User: My target is the Metanogen output domain-containing protein from Thermofilum sp., possibly just one domain of it. How does this 63-residue minibinder sit on it?

Target: MGDCGAVEARERFLKAFIEALNSLKVLTVGLSKVAAEEASSKVIDELSLKASDEVIASLRELLHVFGVEAEVSVSSEELEVRVIAPCPFSLVACDRFCPLPHVAAVHLSSGKARWSPKREGQLFVKKGEKGCVFTLTKVPRELTSTEDNES

Starting binder: SPYARGISAFFDAFTSAQKKQLRKNKDNPEVRREGLILLSKLYKEFGDELPKDLREIFKELQQ

Backbone model:
């Protein structure tokens, strides 16, 4: 058995896993977000990636490290990311669960500001012209407002 | 390249974290039902090639 066979089997398994998750509601909306955030923290630490005050550059470095080609647009307190397929994180259609918005948010939140993916209905991505599109929103820093609802 | 390893490492960590979420939340009826559906689909496709820990979780959710 060659190395190509083992790689294909693993990719087939991962695709099937993500496809099965996308047919579900509770696992996809809530628990898969938590799982993606946990996985992001582990891998970002293992790769020694650190976000800086230069948010756009930090985002572009993350995208480069993971082999994601994308166009980044900046407005007010938001970053819009238009991914160009094929995307290594998108094992299925772009209108399904995708971990990339959570990976990006975790990475940028290791800097000075907290970032969160913008919800698009029950998901955090939507279909764009050449791939998926997601938006990261800067979360106000409210340390004295620990009693208010952050999310 | 090291960047291809990053994607692979991410998905290994992601599936591991998802398994933990299934076990942690197995007393929630909706999580149990959806976990059984997920694992049934994977069993149908992979049979005995399904990783042992997923087979064990499947048994846990059935009881």
């Amino acid at each position: 058995m060659g190395d190509c066979g083992a790689v294909e089997a693993r990719e087939r398994f991962l695709k099937a896993f993500i496809e099965a998750l996308n047919s579900l509601k509770v696992l996809t909306v809530g628990l898969s977000k938590v799982a993606a955030e946990e996985a992001s923290s582990k891998v970002i630490d293992e790769l020694s990636l650190k976000a800086s005050d230069e948010v756009i550059a930090s985002l572009r470095e993350l995208l480069h490290v993971f082999g994601v080609e994308a166009e980044v647009s900046v407005s007010s307190e938001e970053l819009e990311v238009r991914v160009i397929a094929p995307c290594p994180f998108s094992l299925v259609a772009c209108d399904r669960f995708c971990p990339l918005p959570h990976v990006a948010a975790v990475h940028l939140s290791s800097g000075k500001a907290r970032w969160s993916p913008k919800r698009e209905g029950q998901l955090f991505v939507k279909k764009g012209e050449k791939g998926c599109v997601f938006t990261l929103t800067k979360v106000p820093r409210e340390l004295t407002s620990t009693e208010d609802n952050e999310s | 390249s090291p960047y291809a390893r990053g994607i692979s490492a991410f998905f290994d960590a992601f599936t591991s974290a998802q398994k933990k979420q299934l076990r942690k939340n197995k007393d929630n009826p909706e999580v149990r039902r959806e976990g059984l559906i997920l694992l049934s689909k994977l069993y149908k496709e992979f049979g005995d090639e399904l990783p042992k820990d997923l087979r064990e979780i499947f048994k846990e959710l059935q009881q």

Advisor: Every structure and binding outcome here is computed, not measured. The binder's first helix lays Ile7, Phe10, Phe11 and Phe14 against a largely hydrophobic surface, while its Asp12 and Lys20 form salt bridges with target Arg10 and Glu38. On the second helix, Glu34 hydrogen-bonds to the backbone of target Lys25, Val26 and Leu27. Each variant is compared with the template, meaning the best design so far.

User: Binder Tyr3, early in the first helix, touches target Val65. How would a variant with histidine in place of Tyr3 fare?

Advisor: It is predicted to bind better, and becomes the template. His3 hydrogen-bonds to the backbone of target His64, Val65 and Gly67 and rests against Phe66 and Gly67. Its ring nitrogens probably suit this exposed backbone.

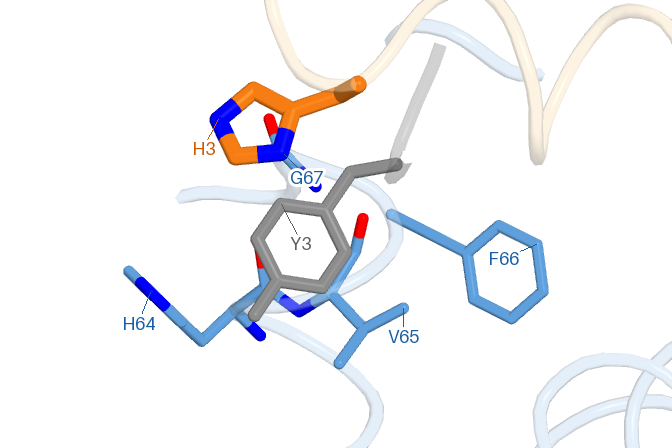
Histidine (orange) in place of binder Tyr3 (gray), with target His64, Val65, Phe66 and Gly67 in blue. These views use one predicted model apiece and draw its polar contacts as dashes; some don't hold up in repeat predictions, and the text doesn't count them.

User: Binder Phe11 contacts target Leu14, Ile18, Phe89 and Leu91. Would histidine in place of Phe11 make binding weaker or stronger?

Advisor: Far weaker, by prediction, so the template stands. Of those partners, His11 keeps Ile18 and Leu91, and binder Ser8 loses a hydrogen bond to target Arg10. In this template, the polar ring seems a poor replacement for phenylalanine's hydrophobic packing.

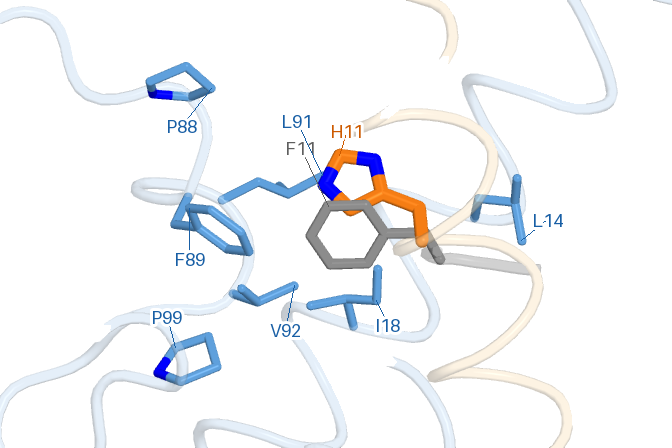
Histidine in place of binder Phe11, near target Leu14, Ile18, Phe89 and Leu91.

User: With aspartate in place of Phe11, at that same hydrophobic patch, is the target bound less or more avidly?

Advisor: Far less avidly in the prediction. Asp11 only grazes target Leu14, Leu91 and Val92. It is probably too short to fill the space, and its charge is costly to bury.

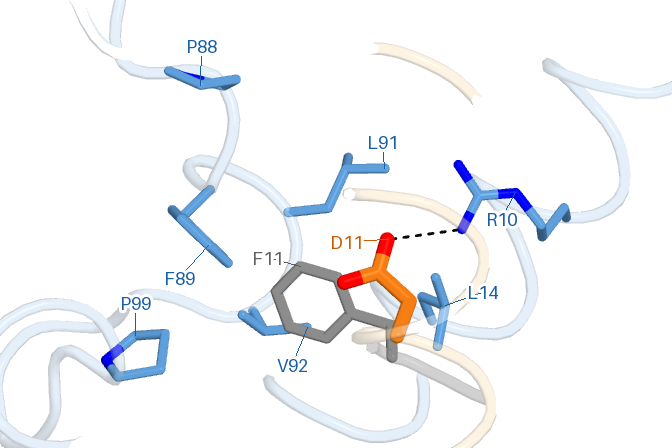
Aspartate in place of binder Phe11, near target Leu14, Leu91 and Val92.

User: Binder Ile7 nestles against target Phe66, Pro88 and Phe89. Say whether leucine in place of Ile7 hurts or helps.

Advisor: It hurts predicted binding badly. Leu7 keeps the same partners, while binder Phe10 trades target Ala36 for Val43. Isoleucine's branching may fit better, but the contacts do not explain so large a loss.

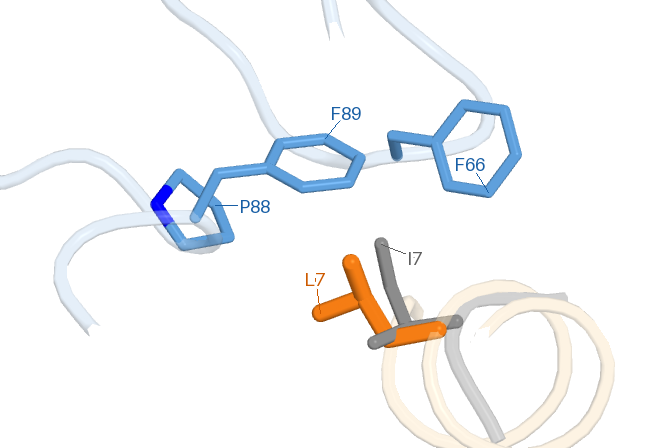
Leucine in place of binder Ile7, beside target Phe66, Pro88 and Phe89.

User: Binder Phe10 sits among target Ala36, Ala39, Ser40, Phe89, Pro99 and Val103. What is your verdict on methionine in place of Phe10?

Advisor: Unfavourable; computed binding drops sharply. Met10 reaches target Val43 but loses Ala36 and Pro99. A flexible chain probably fills this hollow less well than a broad ring.

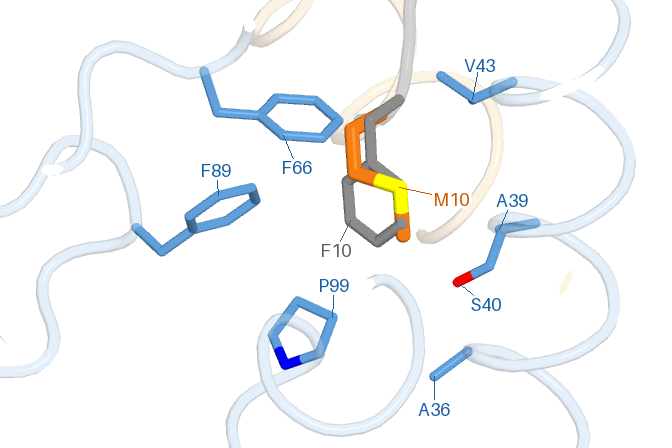
Methionine in place of binder Phe10, among target Ala36, Val43, Phe89 and Pro99.

User: Binder Thr15 leans on target Phe17. Does serine in place of Thr15 leave the target bound more firmly?

Advisor: No, less firmly, as modelled. Ser15 still meets target Phe17, but binder Phe11, Phe14 and Glu30 lose touch with target Leu14, Leu21 and Val26, respectively. Threonine's methyl group may help seat the helix.

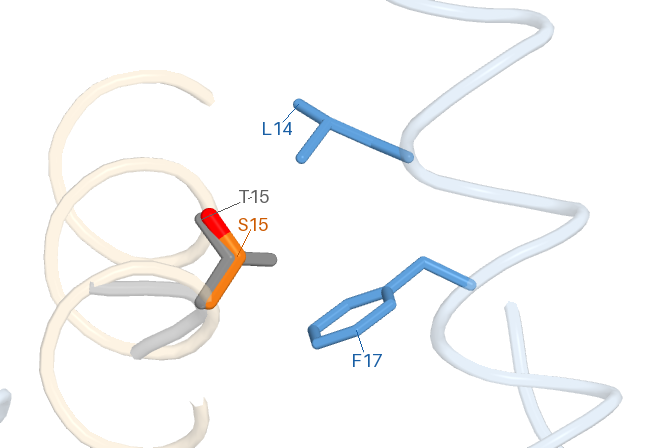
Serine in place of binder Thr15, beside target Leu14 and Phe17.

User: Binder Phe14, midway along the first helix, contacts target Ile18, Leu21, Ser32, Ala35, Ala36 and Phe97. How would glutamate in place of Phe14 fare?

Advisor: It is predicted to do far worse than the template. The variant cannot be placed reliably on the target, so its contacts are unknown. A charge is presumably unwelcome in this mostly nonpolar pocket.

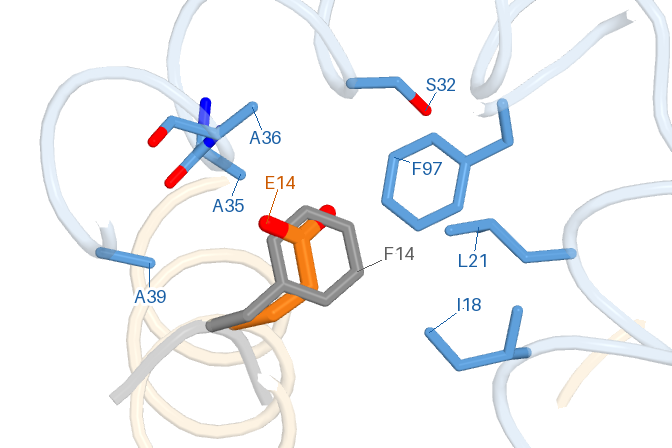
Glutamate in place of binder Phe14, with target Ile18, Leu21, Ala35 and Phe97.

User: In that same pocket, would methionine in place of Phe14 give weaker or stronger binding?

Advisor: Much weaker binding is expected. Met14 touches target Ile18, Ala35, Ala36 and Ala39, but loses Leu21, Ser32 and Phe97. Hydrophobicity alone seems insufficient without the ring's breadth.

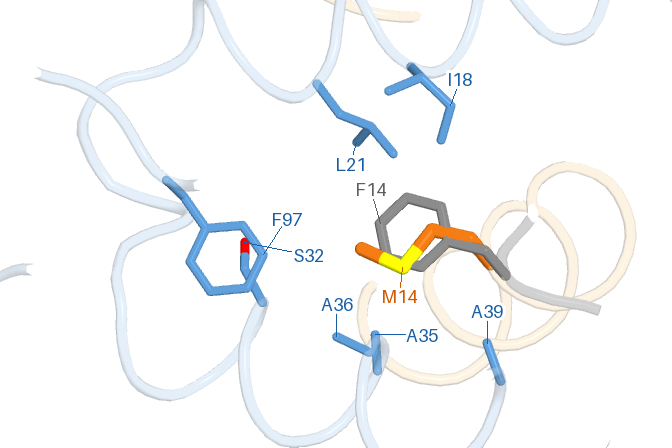
Methionine in place of binder Phe14, among target Ile18, Leu21, Ala39 and Phe97.

User: Binder Gln18 touches target Phe17 and Ala35 and hydrogen-bonds to Ser32. Does a variant with phenylalanine in place of Gln18 bind less or more avidly?

Advisor: More avidly, by prediction, so Phe18 joins His3 in the template. The hydrogen bond goes, but the ring keeps those neighbours and adds target Leu21, Leu27 and Leu31. Covering these leucines probably outweighs the lost polar interaction.

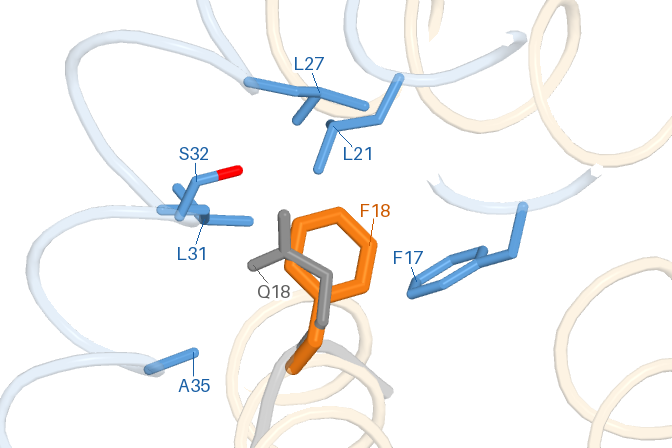
Phenylalanine in place of binder Gln18, among target Phe17, Leu21, Leu27, Leu31 and Ser32.

User: Binder Asn25, late in the first helix, just brushes target Leu31. Does lysine in place of Asn25 hurt or help?

Advisor: Neither; predicted binding is about the same, and Asn25 stays. Lys25 lies against target Leu31, while binder Leu22 loses target Leu27. These changes may offset each other.

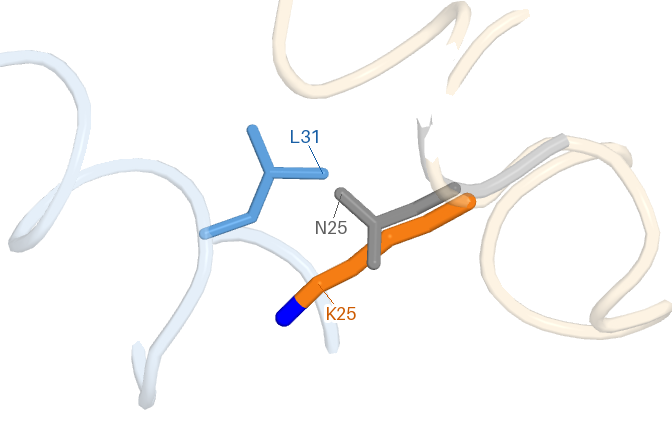
Lysine in place of binder Asn25, beside target Leu31.

User: Binder Leu38, on the second helix, contacts target Phe17, Ala20 and Leu27. What verdict would you give alanine in place of Leu38?

Advisor: Unfavourable; modelled binding falls steeply. Ala38 scarcely reaches target Ala20 and Leu24, and binder Phe18 and Leu22 both lose target Leu27. The small side chain probably leaves a gap between the proteins.

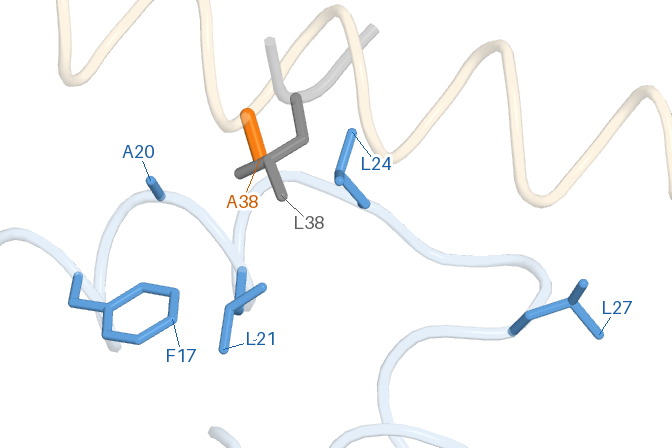
Alanine in place of binder Leu38, near target Phe17, Ala20, Leu24 and Leu27.

User: In the current template, binder Phe11 touches target Leu14, Phe89 and Leu91. I'm curious whether histidine in place of Phe11 leaves the target bound more firmly here.

Advisor: Yes, more firmly, as computed, and His11 enters the template. It now meets target Arg10 and Phe13. Binder Ala4, Arg5 and Ile7 gain target Val7, Leu47 and Glu11, respectively, although hydrogen bonding is lost from binder His3 to target Val65 and from binder Ser8 to target Arg10.

This substitution fared far worse earlier, and the two templates differ only at binder position 18. Phe18 may let the first helix settle differently, giving histidine a more polar setting.

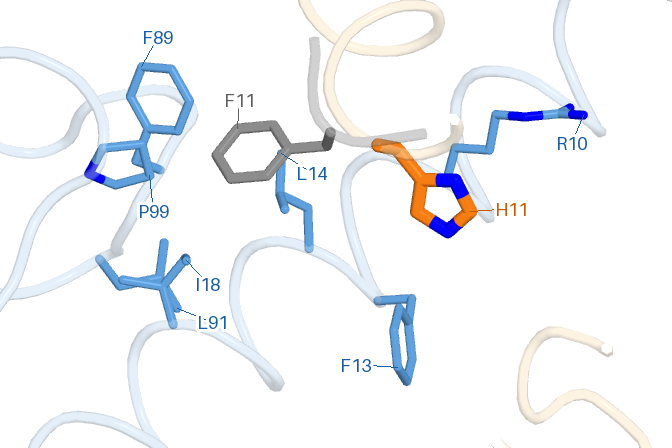
Histidine in place of binder Phe11, with target Arg10, Phe13, Leu14, Phe89 and Leu91.

User: Binder Leu50, in the loop after the second helix, rests on target Phe13. How would glycine in place of Leu50 fare?

Advisor: It is predicted to be on par with the template, so Leu50 stays. Gly50 hardly touches target Phe13, suggesting that this loop contact contributes little.

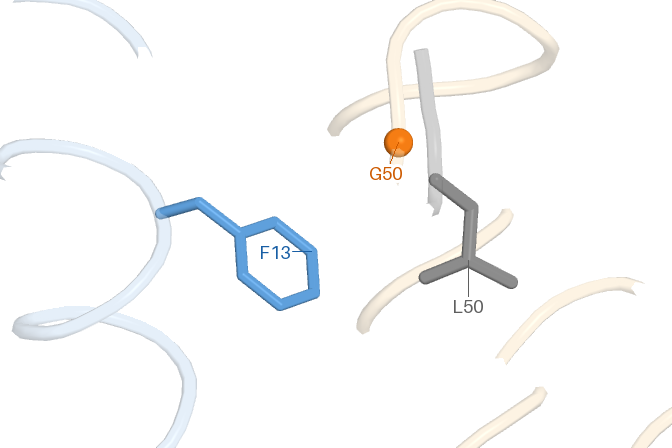
Glycine in place of binder Leu50, beside target Phe13.

User: Binder Leu38 now contacts target Phe17, Ala20, Leu21 and Leu24. Would methionine in place of Leu38 weaken or strengthen binding?

Advisor: Probably neither; the predictions are roughly equal, and leucine is kept. Met38 retains all but target Ala20, which binder Leu42 picks up. Unlike alanine, methionine seems bulky enough to fill the space.

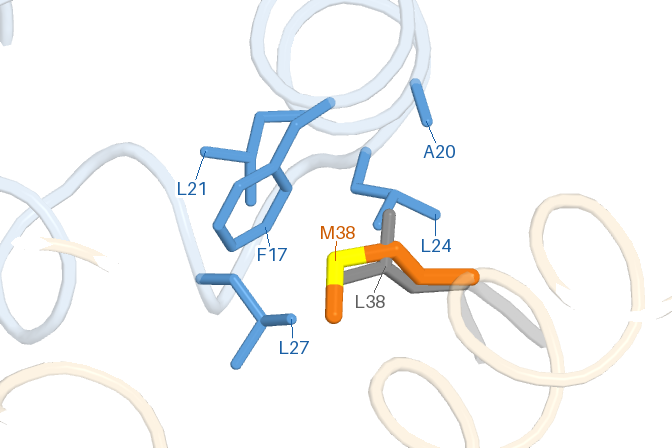
Methionine in place of binder Leu38, among target Phe17, Ala20, Leu21 and Leu24.

User: Binder Ser8 now only skims target Val7 and Arg10. With asparagine in place of Ser8, is the target bound less or more avidly?

Advisor: About equally avidly, as modelled, so Ser8 remains. Asn8 settles against target Arg10, while binder His11 loses target Phe13, perhaps an even trade.

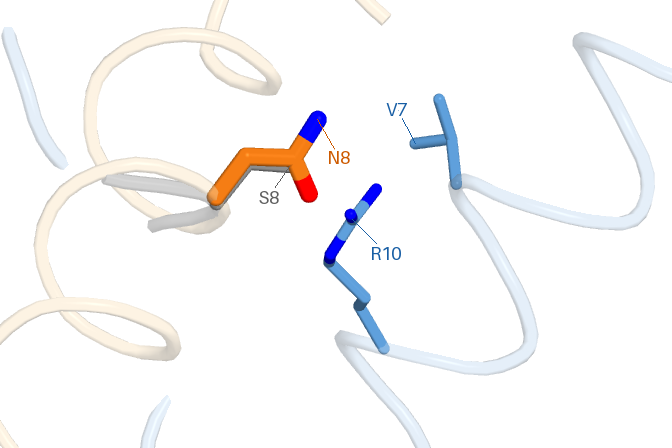
Asparagine in place of binder Ser8, beside target Val7 and Arg10.

User: Binder Ile37, on the second helix, makes glancing contact with target Leu24. Say whether methionine in place of Ile37 hurts or helps.

Advisor: Neither; expected binding is roughly flat, and Ile37 stays. Met37 touches target Leu24 just as lightly, probably because this position lies at the rim of the interface.

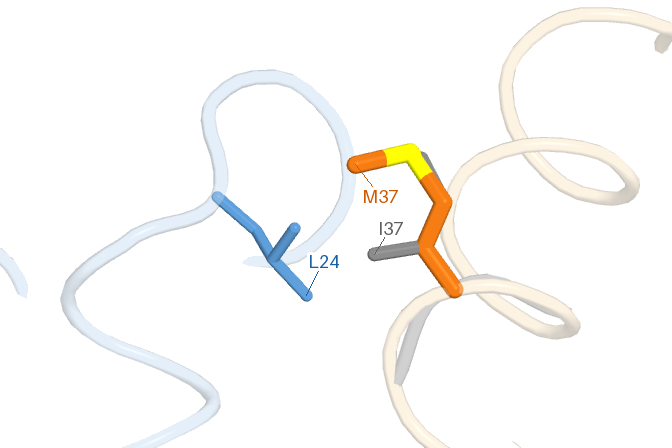
Methionine in place of binder Ile37, beside target Leu24.

User: Which design comes out best overall?

Advisor: The one with histidine in place of Tyr3, phenylalanine in place of Gln18 and histidine in place of Phe11. It is predicted to bind far better than the starting design, with a confidently modelled interface.

Final binder: SPHARGISAFHDAFTSAFKKQLRKNKDNPEVRREGLILLSKLYKEFGDELPKDLREIFKELQQ

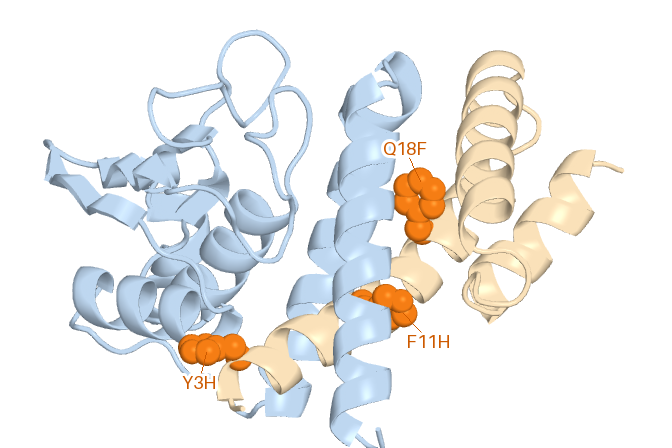
The whole final complex, with the target pale blue, the binder pale orange and the substituted side chains as orange spheres.

User: What does this target want from a binder?

Advisor: The predictions favour an aromatic stripe along the binder's first helix: Phe10 against target Phe89, Pro99 and Val103; Phe14 against target Leu21, Ala36 and Phe97; and Phe18 against target Phe17, Leu21 and Leu31. Around it, they favour the binder's beta-branched Ile7 and Thr15, and leucine or methionine at position 38.

Polar groups suit the edges. The best design retains salt bridges from binder Asp12 and Lys20 to target Arg10 and Glu38, and hydrogen bonds from binder Glu34 to the target backbone, though no variant tests these. Histidine is favoured at binder position 3, and at position 11 only with Phe18 present. Binder positions 8, 25, 37 and 50 tolerate the substitutions tried, without predicted gain.

In the binder, the predictions argue against negative charge at 11 or 14, methionine at 10 or 14, leucine at 7, and smaller side chains at 15 or 38. They also caution against assuming that a substitution behaves the same way once the template changes.